The site on this target, an acyltransferase from an unclassified Collinsella, posed a mixed chemical problem. It placed a β-strand, with backbone groups available for hydrogen bonding, beside a helix bearing both aliphatic side chains and arginines. A binder had to cover nonpolar surface while also accommodating the charges scattered across it.

Target sequence: MNRIAKALKWGASALRVLRVRIVAGNRLKIASGKPLYLGKGTRLILGEGASLSIGAGVYLSPECIVQVNKGATLVLEDGVYMNEGCRVTVVESARIGADTLLGPNVQIYDHDHEFDRRGG

The starting design was an 89-residue minibinder: MSKKKRAKFSGKDFSLEAEFDKEFEDLSYKLRDKDGNVIEREISLDIDPEEIEEIIEDAIAALSRKGVPEDVVKKVKKFFEEAAKEFKK

The two are predicted to dock like this:
């Protein structure tokens, strides 16, 4: 990837971060330091009183979904990397440890519902 | 000239603000209860054209699960579909 393409990629991400901050308001905390990367097509869903804390250098590849349900808390520690199509859905609370790498299309739920689906 | 399309929907126990940003190709909503508390908010960022229908369906399914009446859910779906028409050109 040449320098111009890399700059455009990160510039687009910076604008995505600004837009997600506007929608999430004070429910979203992002650590200072290495910038958060948000890929194209990322989705954020926050229920009532939900909280999302994102560490430095966290990287969300395209098409990742982060859902934090009512009253729940999710912490993505520094350097967490989510590959394309990963989903994290939190019902109570969860912490993904520093430098954790999630492979493509990994789905993480913090409860025992393997078949938790929308409107099923 | 605004590139954002916005709509507000309300009922006895809820209010809903829906937005489609044509410049950035974002879809978002905020659902509030009768007291004004945000009970759910969602944003999908920089949507690919081939995924817009699935994202709309997911959003309206979420609203339906939160108790938004079906007649309003249909109007929200139509709003997002109309707002996104230029996106498919």
């Amino acid at each position: 990837m040449n320098r111009i393409a890399k700059a455009l990629k990160w510039g687009a991400s910076a604008l995505r971060v600004l837009r997600v901050r506007i929608v999430a308001g004070n429910r979203l905390k992002i650590a200072s330091g290495k910038p958060l990367y948000l890929g194209k097509g990322t989705r954020l869903i926050l229920g009532e009183g939900a909280s999302l804390s994102i560490g430095a250098g966290v990287y969300l590849s395209p098409e990742c979904i982060v859902q934090v349900n009512k009253g729940a808390t999710l912490v993505l520690e520094d350097g967490v990397y989510m590959n394309e199509g990963c989903r994290v859905t939190v019902v109570e609370s969860a912490r993904i440890g520093a430098d954790t790498l999630l492979g493509p299309n990994v789905q993480i739920y913090d409860h025992d519902h393997e078949f938790d689906r929308r409107g099923g | 000239m605004s590139k954002k399309k916005r709509a507000k929907f309300s009922g006895k126990d809820f209010s809903l603000e829906a937005e489609f940003d044509k410049e950035f190709e974002d879809l978002s909503y905020k659902l509030r209860d009768k007291d004004g508390n945000v009970i759910e908010r969602e944003i999908s960022l920089d949507i690919d054209p081939e995924e817009i229908e699935e994202i709309i369906e997911d959003a309206i399914a979420a609203l339906s699960r939160k108790g938004v009446p079906e007649d309003v859910v249909k109007k929200v779906k139509k709003f997002f579909e109309e707002a996104a028409k230029e996106f498919k050109k």

Nothing was tested at the bench, and all structures and effects on binding were model predictions. In the starting complex, the binder's fourth strand (residues 39 to 45) paired with the target's strand, with the following loop and the binder's helix nearby. Mutations always refer to the binder, and each variant was made from the running best, initially the starting design.

## Variant 1: E42G

E42G brought a large predicted loss in binding. Binder E42 had formed a salt bridge with target R43 and rested against target I45, whereas glycine only grazed target L44 and I45. Losing the charge pair probably mattered, and glycine's flexibility may also have loosened the strand.

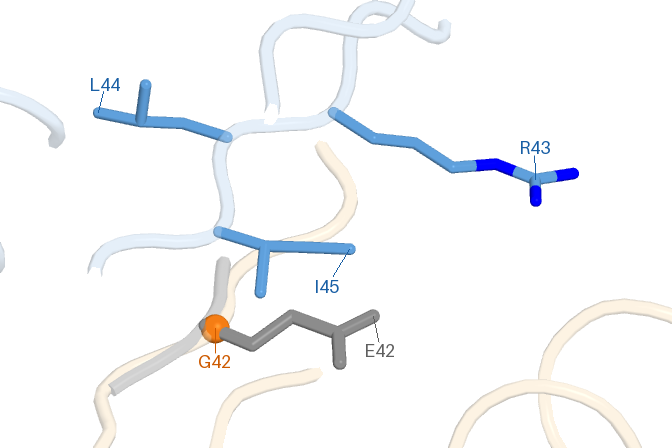
E42G is shown near target R43, L44 and I45, with the old side chain in gray, the new residue in orange and target residues in blue. Dashes in these pictures mark polar contacts in a single prediction; a bond that most other predictions lack is treated as absent in the text.

## Variant 2: I43L

Modelled engagement of the target waned sharply with I43L. Binder I43 had lain against target R19 and V23 while its backbone paired with target L44; with leucine, no reliable complex emerged. The two residues are isomers, so shape was the likely issue: isoleucine branches at the β-carbon, which suits a strand and puts its bulk closer to the backbone.

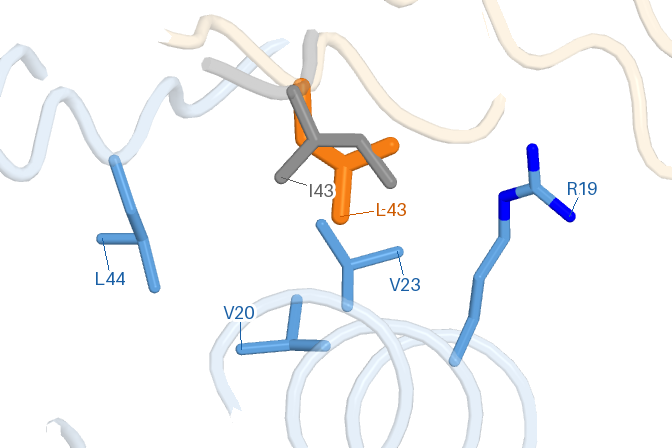
I43L is shown with target R19, V20, V23 and L44.

## Variant 3: I39L+R41E

With I39L+R41E, predicted binding deteriorated versus the running best. Binder L39 kept the backbone hydrogen bond to target E48 but no longer packed against it. Binder R41 had donated hydrogen bonds to the backbone of target V23 and A24 at the end of the helix, which glutamate cannot do. A new salt bridge to target R27 apparently did not compensate, although neither mutation was tested alone.

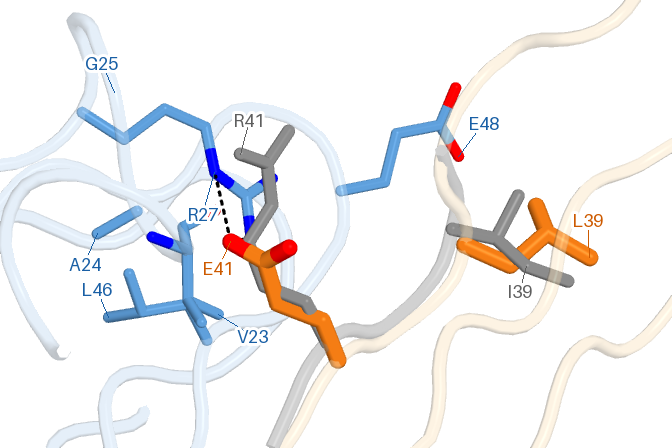
R41E and I39L are shown with target V23, A24, R27, L46 and E48.

## Variant 4: V38K+D46W

For V38K+D46W, the computed result was a large loss, and the binder had no dependable placement. Binder V38 had only skimmed target E48, but binder D46, in the loop after the strand, had formed salt bridges with target R16 and K40. Removing that carboxylate was the likelier cause, though the pair left this unproven.

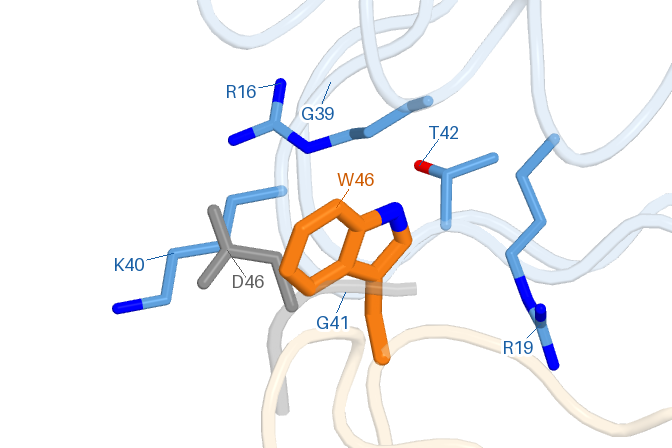
D46W is shown with target R16, R19, K40 and G41.

## Variant 5: I39E+A59G

Taken together, I39E+A59G appeared to disfavor binding strongly in the model, which could not settle on a complex. Binder I39 had leaned on target E48, so glutamate there risked repulsion. Binder A59 had no lasting target contact, but glycine could have weakened its helix.

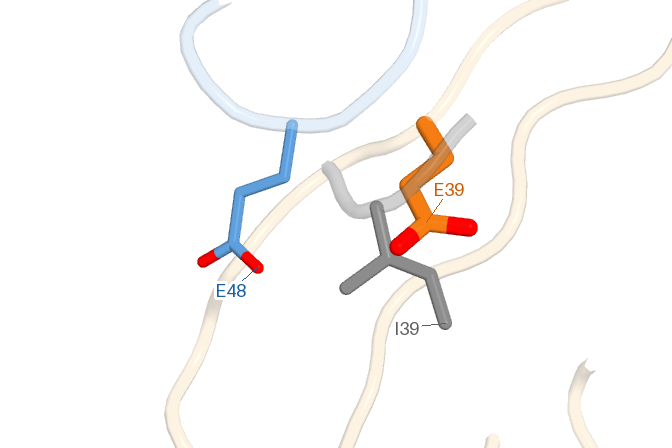
I39E is shown beside target E48, with the variant overlaid on the earlier design's pose.

## Variant 6: E40L+I43F

The predicted consequence of E40L+I43F for complex formation was a large loss, with no trustworthy pose. Binder E40 had touched target I45, and binder I43 had fitted against target R19 and V23. An aromatic ring might have crowded the target helix, but this variant alone could not separate the two mutations.

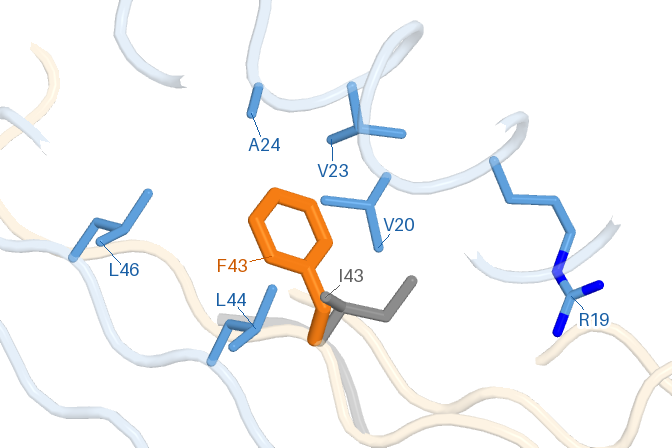
I43F is shown with target R19, V20, V23 and L44.

## Variant 7: E40L

Modelled engagement intensified with E40L, which became the running best. Glutamate had packed against target I45, while leucine only brushed target I45, L46 and G47, so the contacts did not explain the gain. Removing a charge from nonpolar surroundings may have helped. The result also pointed to I43F as the harmful part of the previous pair.

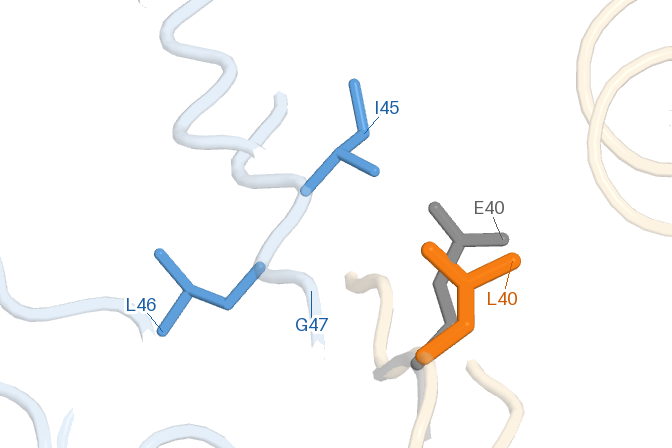
E40L is shown with target I45, L46 and G47.

## Variant 8: I43W+D46K

With I43W+D46K, predicted binding fell far below the running best, and no credible complex formed. Tryptophan replaced an isoleucine nestled against target R19, V20 and V23. Lysine put a positive charge where aspartate had paired with target R16 and K40. Either crowding or repulsion could have been enough.

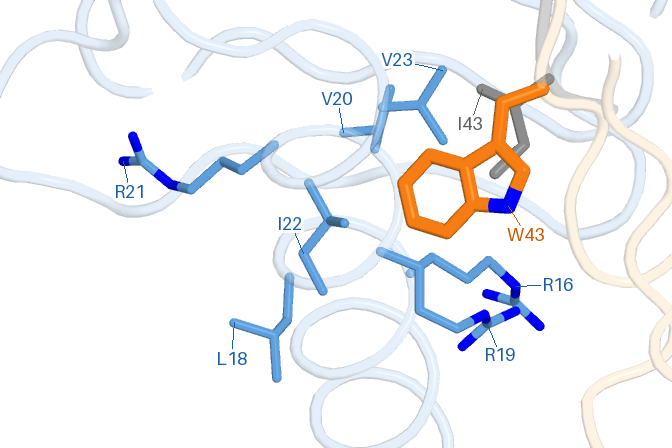
I43W is shown near target R19, V20 and V23, with the variant superposed on the earlier pose.

## Variant 9: L40F+I55A

For L40F+I55A, the computed result was a steep loss, leaving the binder's position uncertain. Phenylalanine enlarged a side chain that had scarcely reached the target strand. Alanine shortened binder I55, a helix residue that had rested on target R43 and may also have supported the binder's fold. Their separate effects remained unknown.

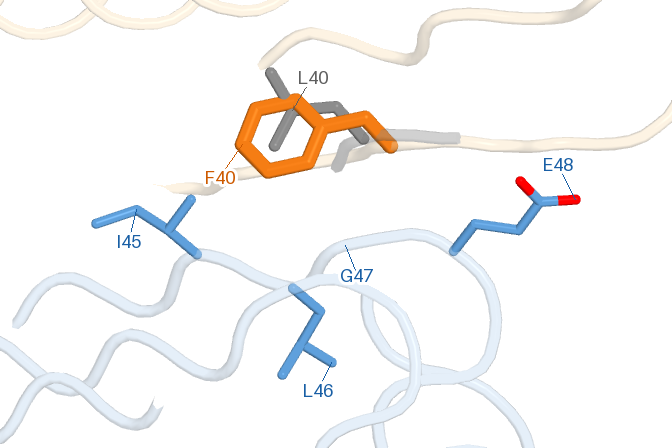
L40F is shown near target I45, L46 and G47, with the variant placed on the earlier pose.

## Variant 10: D26W+S44Y

In combination, D26W+S44Y appeared to disfavor predicted binding heavily, and gave no convincing pose. Binder D26, on the third strand, had formed a salt bridge with target R19, and binder S44 had hydrogen-bonded to target R43. Two small polar partners for arginines thus gave way to bulky rings, either of which may have fitted poorly.

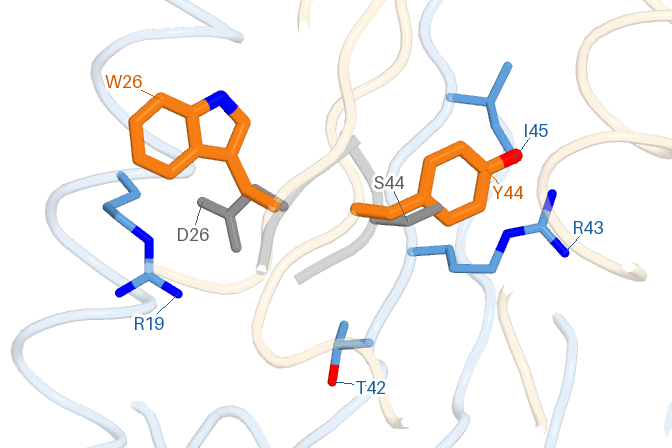
D26W and S44Y are shown with target R19, T42, R43 and I45, overlaid on the earlier pose.

## Variant 11: S44E

S44E caused a large computed loss in complex formation, with no reliable placement. Glutamate might have seemed a natural partner for target R43, which the serine had contacted. However, binder E42 and D58 already paired with that arginine, so a longer, acidic side chain may have added crowding and repulsion.

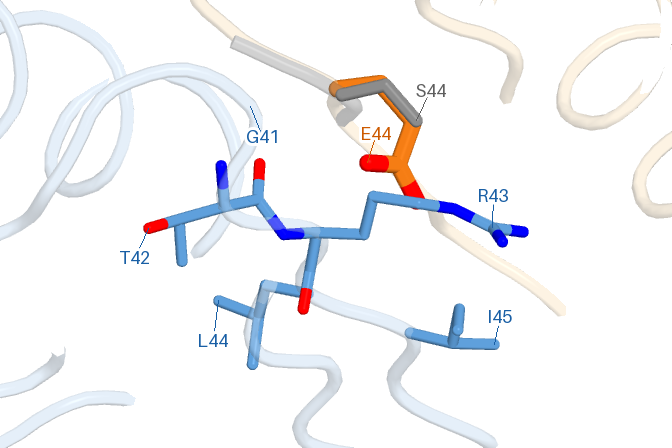
S44E is shown near target T42, R43 and I45, with the variant superposed on the earlier pose.

## Variant 12: I39L+S44A

Predicted engagement strengthened with I39L+S44A, and both mutations entered the running best. Binder L39 preserved the packing and backbone hydrogen bond with target E48. Binder A44 still lay against target R43 without serine's hydrogen bond, which was therefore dispensable here. No new contact accounted for the gain, and neither mutation could be credited alone.

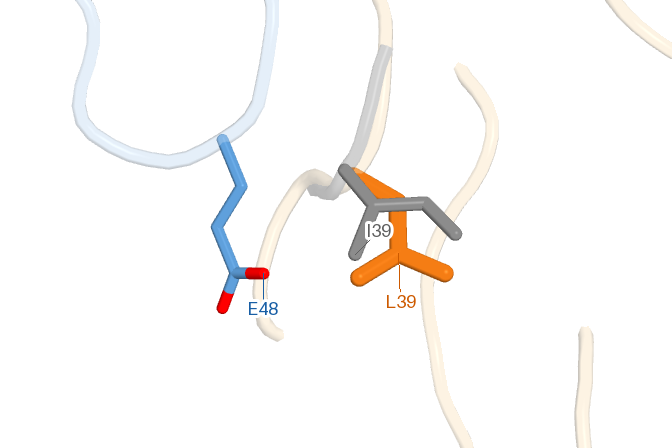
I39L is shown beside target E48.

## Variant 13: E42S

With E42S, modelled binding deteriorated severely, and the pose became unreliable. Serine could neither form the salt bridge to target R43 nor readily reach across target I45. Since serine fared badly as glycine had, the missing glutamate side chain was a better explanation than glycine's flexibility alone.

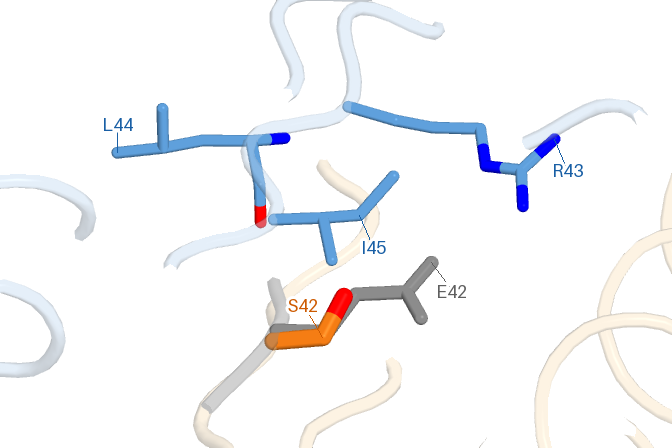
E42S is shown with target R43, L44 and I45, placed on the earlier design's pose.

## Variant 14: R65A+K66N

For R65A+K66N, the computed result was a gain, and the pair was carried forward. Neither original helix residue had held a steady target contact. Binder N66 now hydrogen-bonded to target N69 and the backbone of target K70, while binder A65 grazed target N69. Elsewhere, binder D58 gained a salt bridge with target R87 and binder L40 settled on target I45, although some packing on the target helix was lost. Both the new bonds and the removal of two positive charges near a basic surface may have contributed.

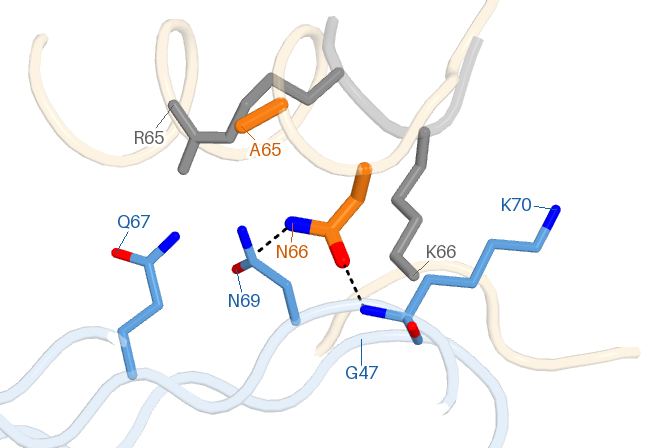
K66N and R65A are shown with target Q67, N69 and K70, with the old binder overlaid on the new pose.

## Variant 15: R41V+L45T

Taken together, R41V+L45T appeared to weaken predicted binding greatly, even though the strands stayed paired. Binder V41 lost arginine's hydrogen bonds to target V23 and A24. Binder T45 gained one to the backbone of target T42 but lost leucine's packing on target R19. Both shorter side chains gave up contacts with the target helix, suggesting that strand pairing alone was insufficient.

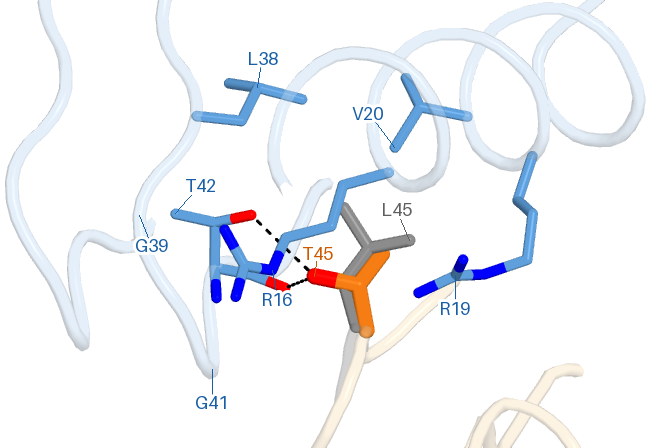
L45T is shown with target R16, R19, G41 and T42.

## Variant 16: D58E

D58E made essentially no difference to modelled complex formation and was not retained. Glutamate kept the salt bridge to target R43 but lost the packing there and the bridge to target R87. Keeping an acid near target R43 may have mattered more than its exact length.

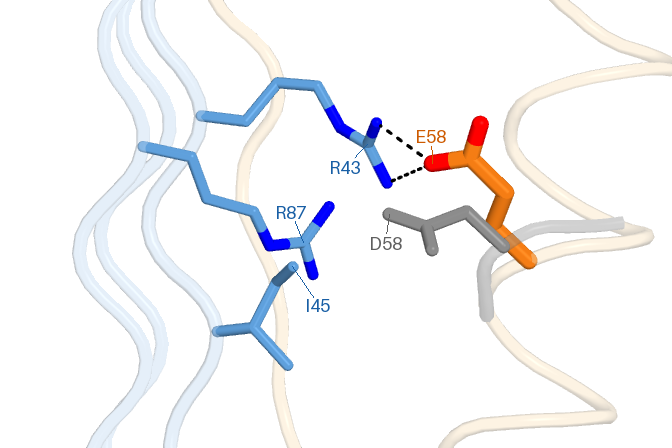
D58E is shown with target R43, I45 and R87.

## Variant 17: A44M+I47L

Predicted engagement waned with A44M+I47L. The direct contacts hardly changed: binder M44 lay on target R43, and binder L47 still only skimmed target K40 and G41. Elsewhere, packing on the target helix increased, but binder D58 lost its bridge to target R87 and binder L40 left target I45. The larger methionine may have shifted the interface, though it was not tested alone.

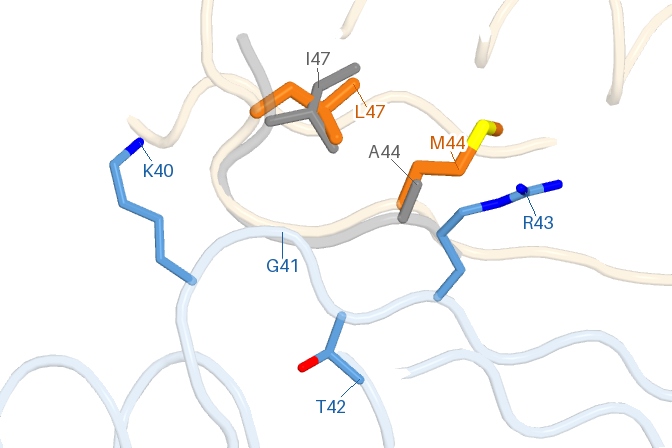
A44M and I47L are shown with target K40, G41, T42 and R43.

## Variant 18: F24Y

With F24Y, computed binding held steady, and the running best was unchanged. Both rings rested against target R19 from a binder loop, and the added hydroxyl showed no new interaction.

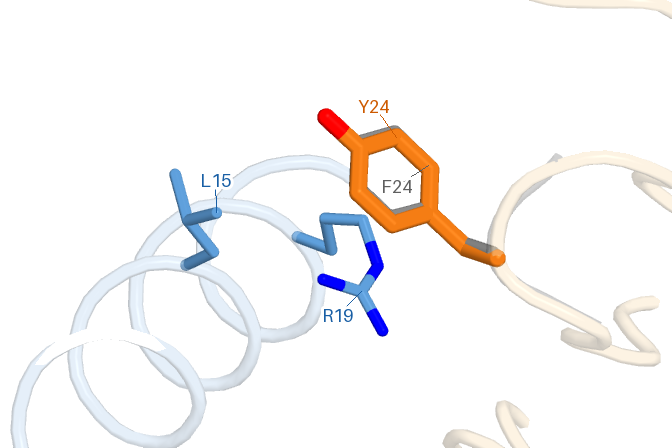
F24Y is shown with target L15 and R19.

## Variant 19: S28F+L40F

For S28F+L40F, the predicted result was a loss relative to the running best. Binder F28 packed on target V23, which serine had hardly reached, and binder F40 stayed against target I45. However, binder I43 slipped from target R19 and V20 toward A24, and binder R41 lost its hydrogen bond to target A24. The added bulk seemed to disturb the existing fit.

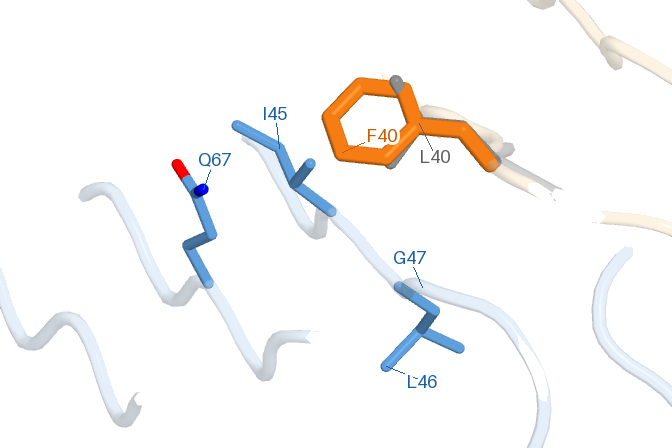
L40F is shown with target I45, L46, G47 and Q67.

## The resulting design

The best design overall was variant 14, carrying I39L+E40L+S44A+R65A+K66N. Its predicted binding was far better than that of the start, and its interface was modelled with confidence.

Final sequence: MSKKKRAKFSGKDFSLEAEFDKEFEDLSYKLRDKDGNVLLREIALDIDPEEIEEIIEDAIAALSANGVPEDVVKKVKKFFEEAAKEFKK

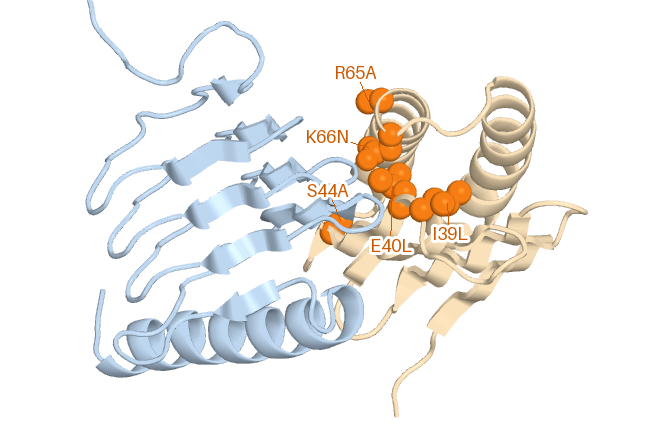
The whole final complex is shown with the target in pale blue, the binder in pale orange and side chains that differ from the start as orange spheres.

## What the target wanted

The predictions favored a binder strand paired along target G41 to E48, with side chains fitted closely to the neighboring helix. The clearest preferences were isoleucine at binder position 43, against target R19, V20 and V23, and glutamate at binder position 42, beside target R43 and I45. Leucine was preferred to glutamate at binder position 40.

Evidence from paired mutations was less certain. On the binder, it favored R41 for bonding to the end of the target helix, L45 against target R16 and R19, a small neutral residue at 44, and A65 with N66 near target N69. It also supported keeping binder D26 and D46 opposite the target's basic residues. Either acid served at binder position 58, and either phenylalanine or tyrosine at 24.

The changes to avoid, by these predictions, were reshaping binder I43, shortening binder E42 and placing glutamate at binder position 44. Every variant that introduced an aromatic ring along the pairing strand or at binder position 46 also fared worse, although each carried a second mutation.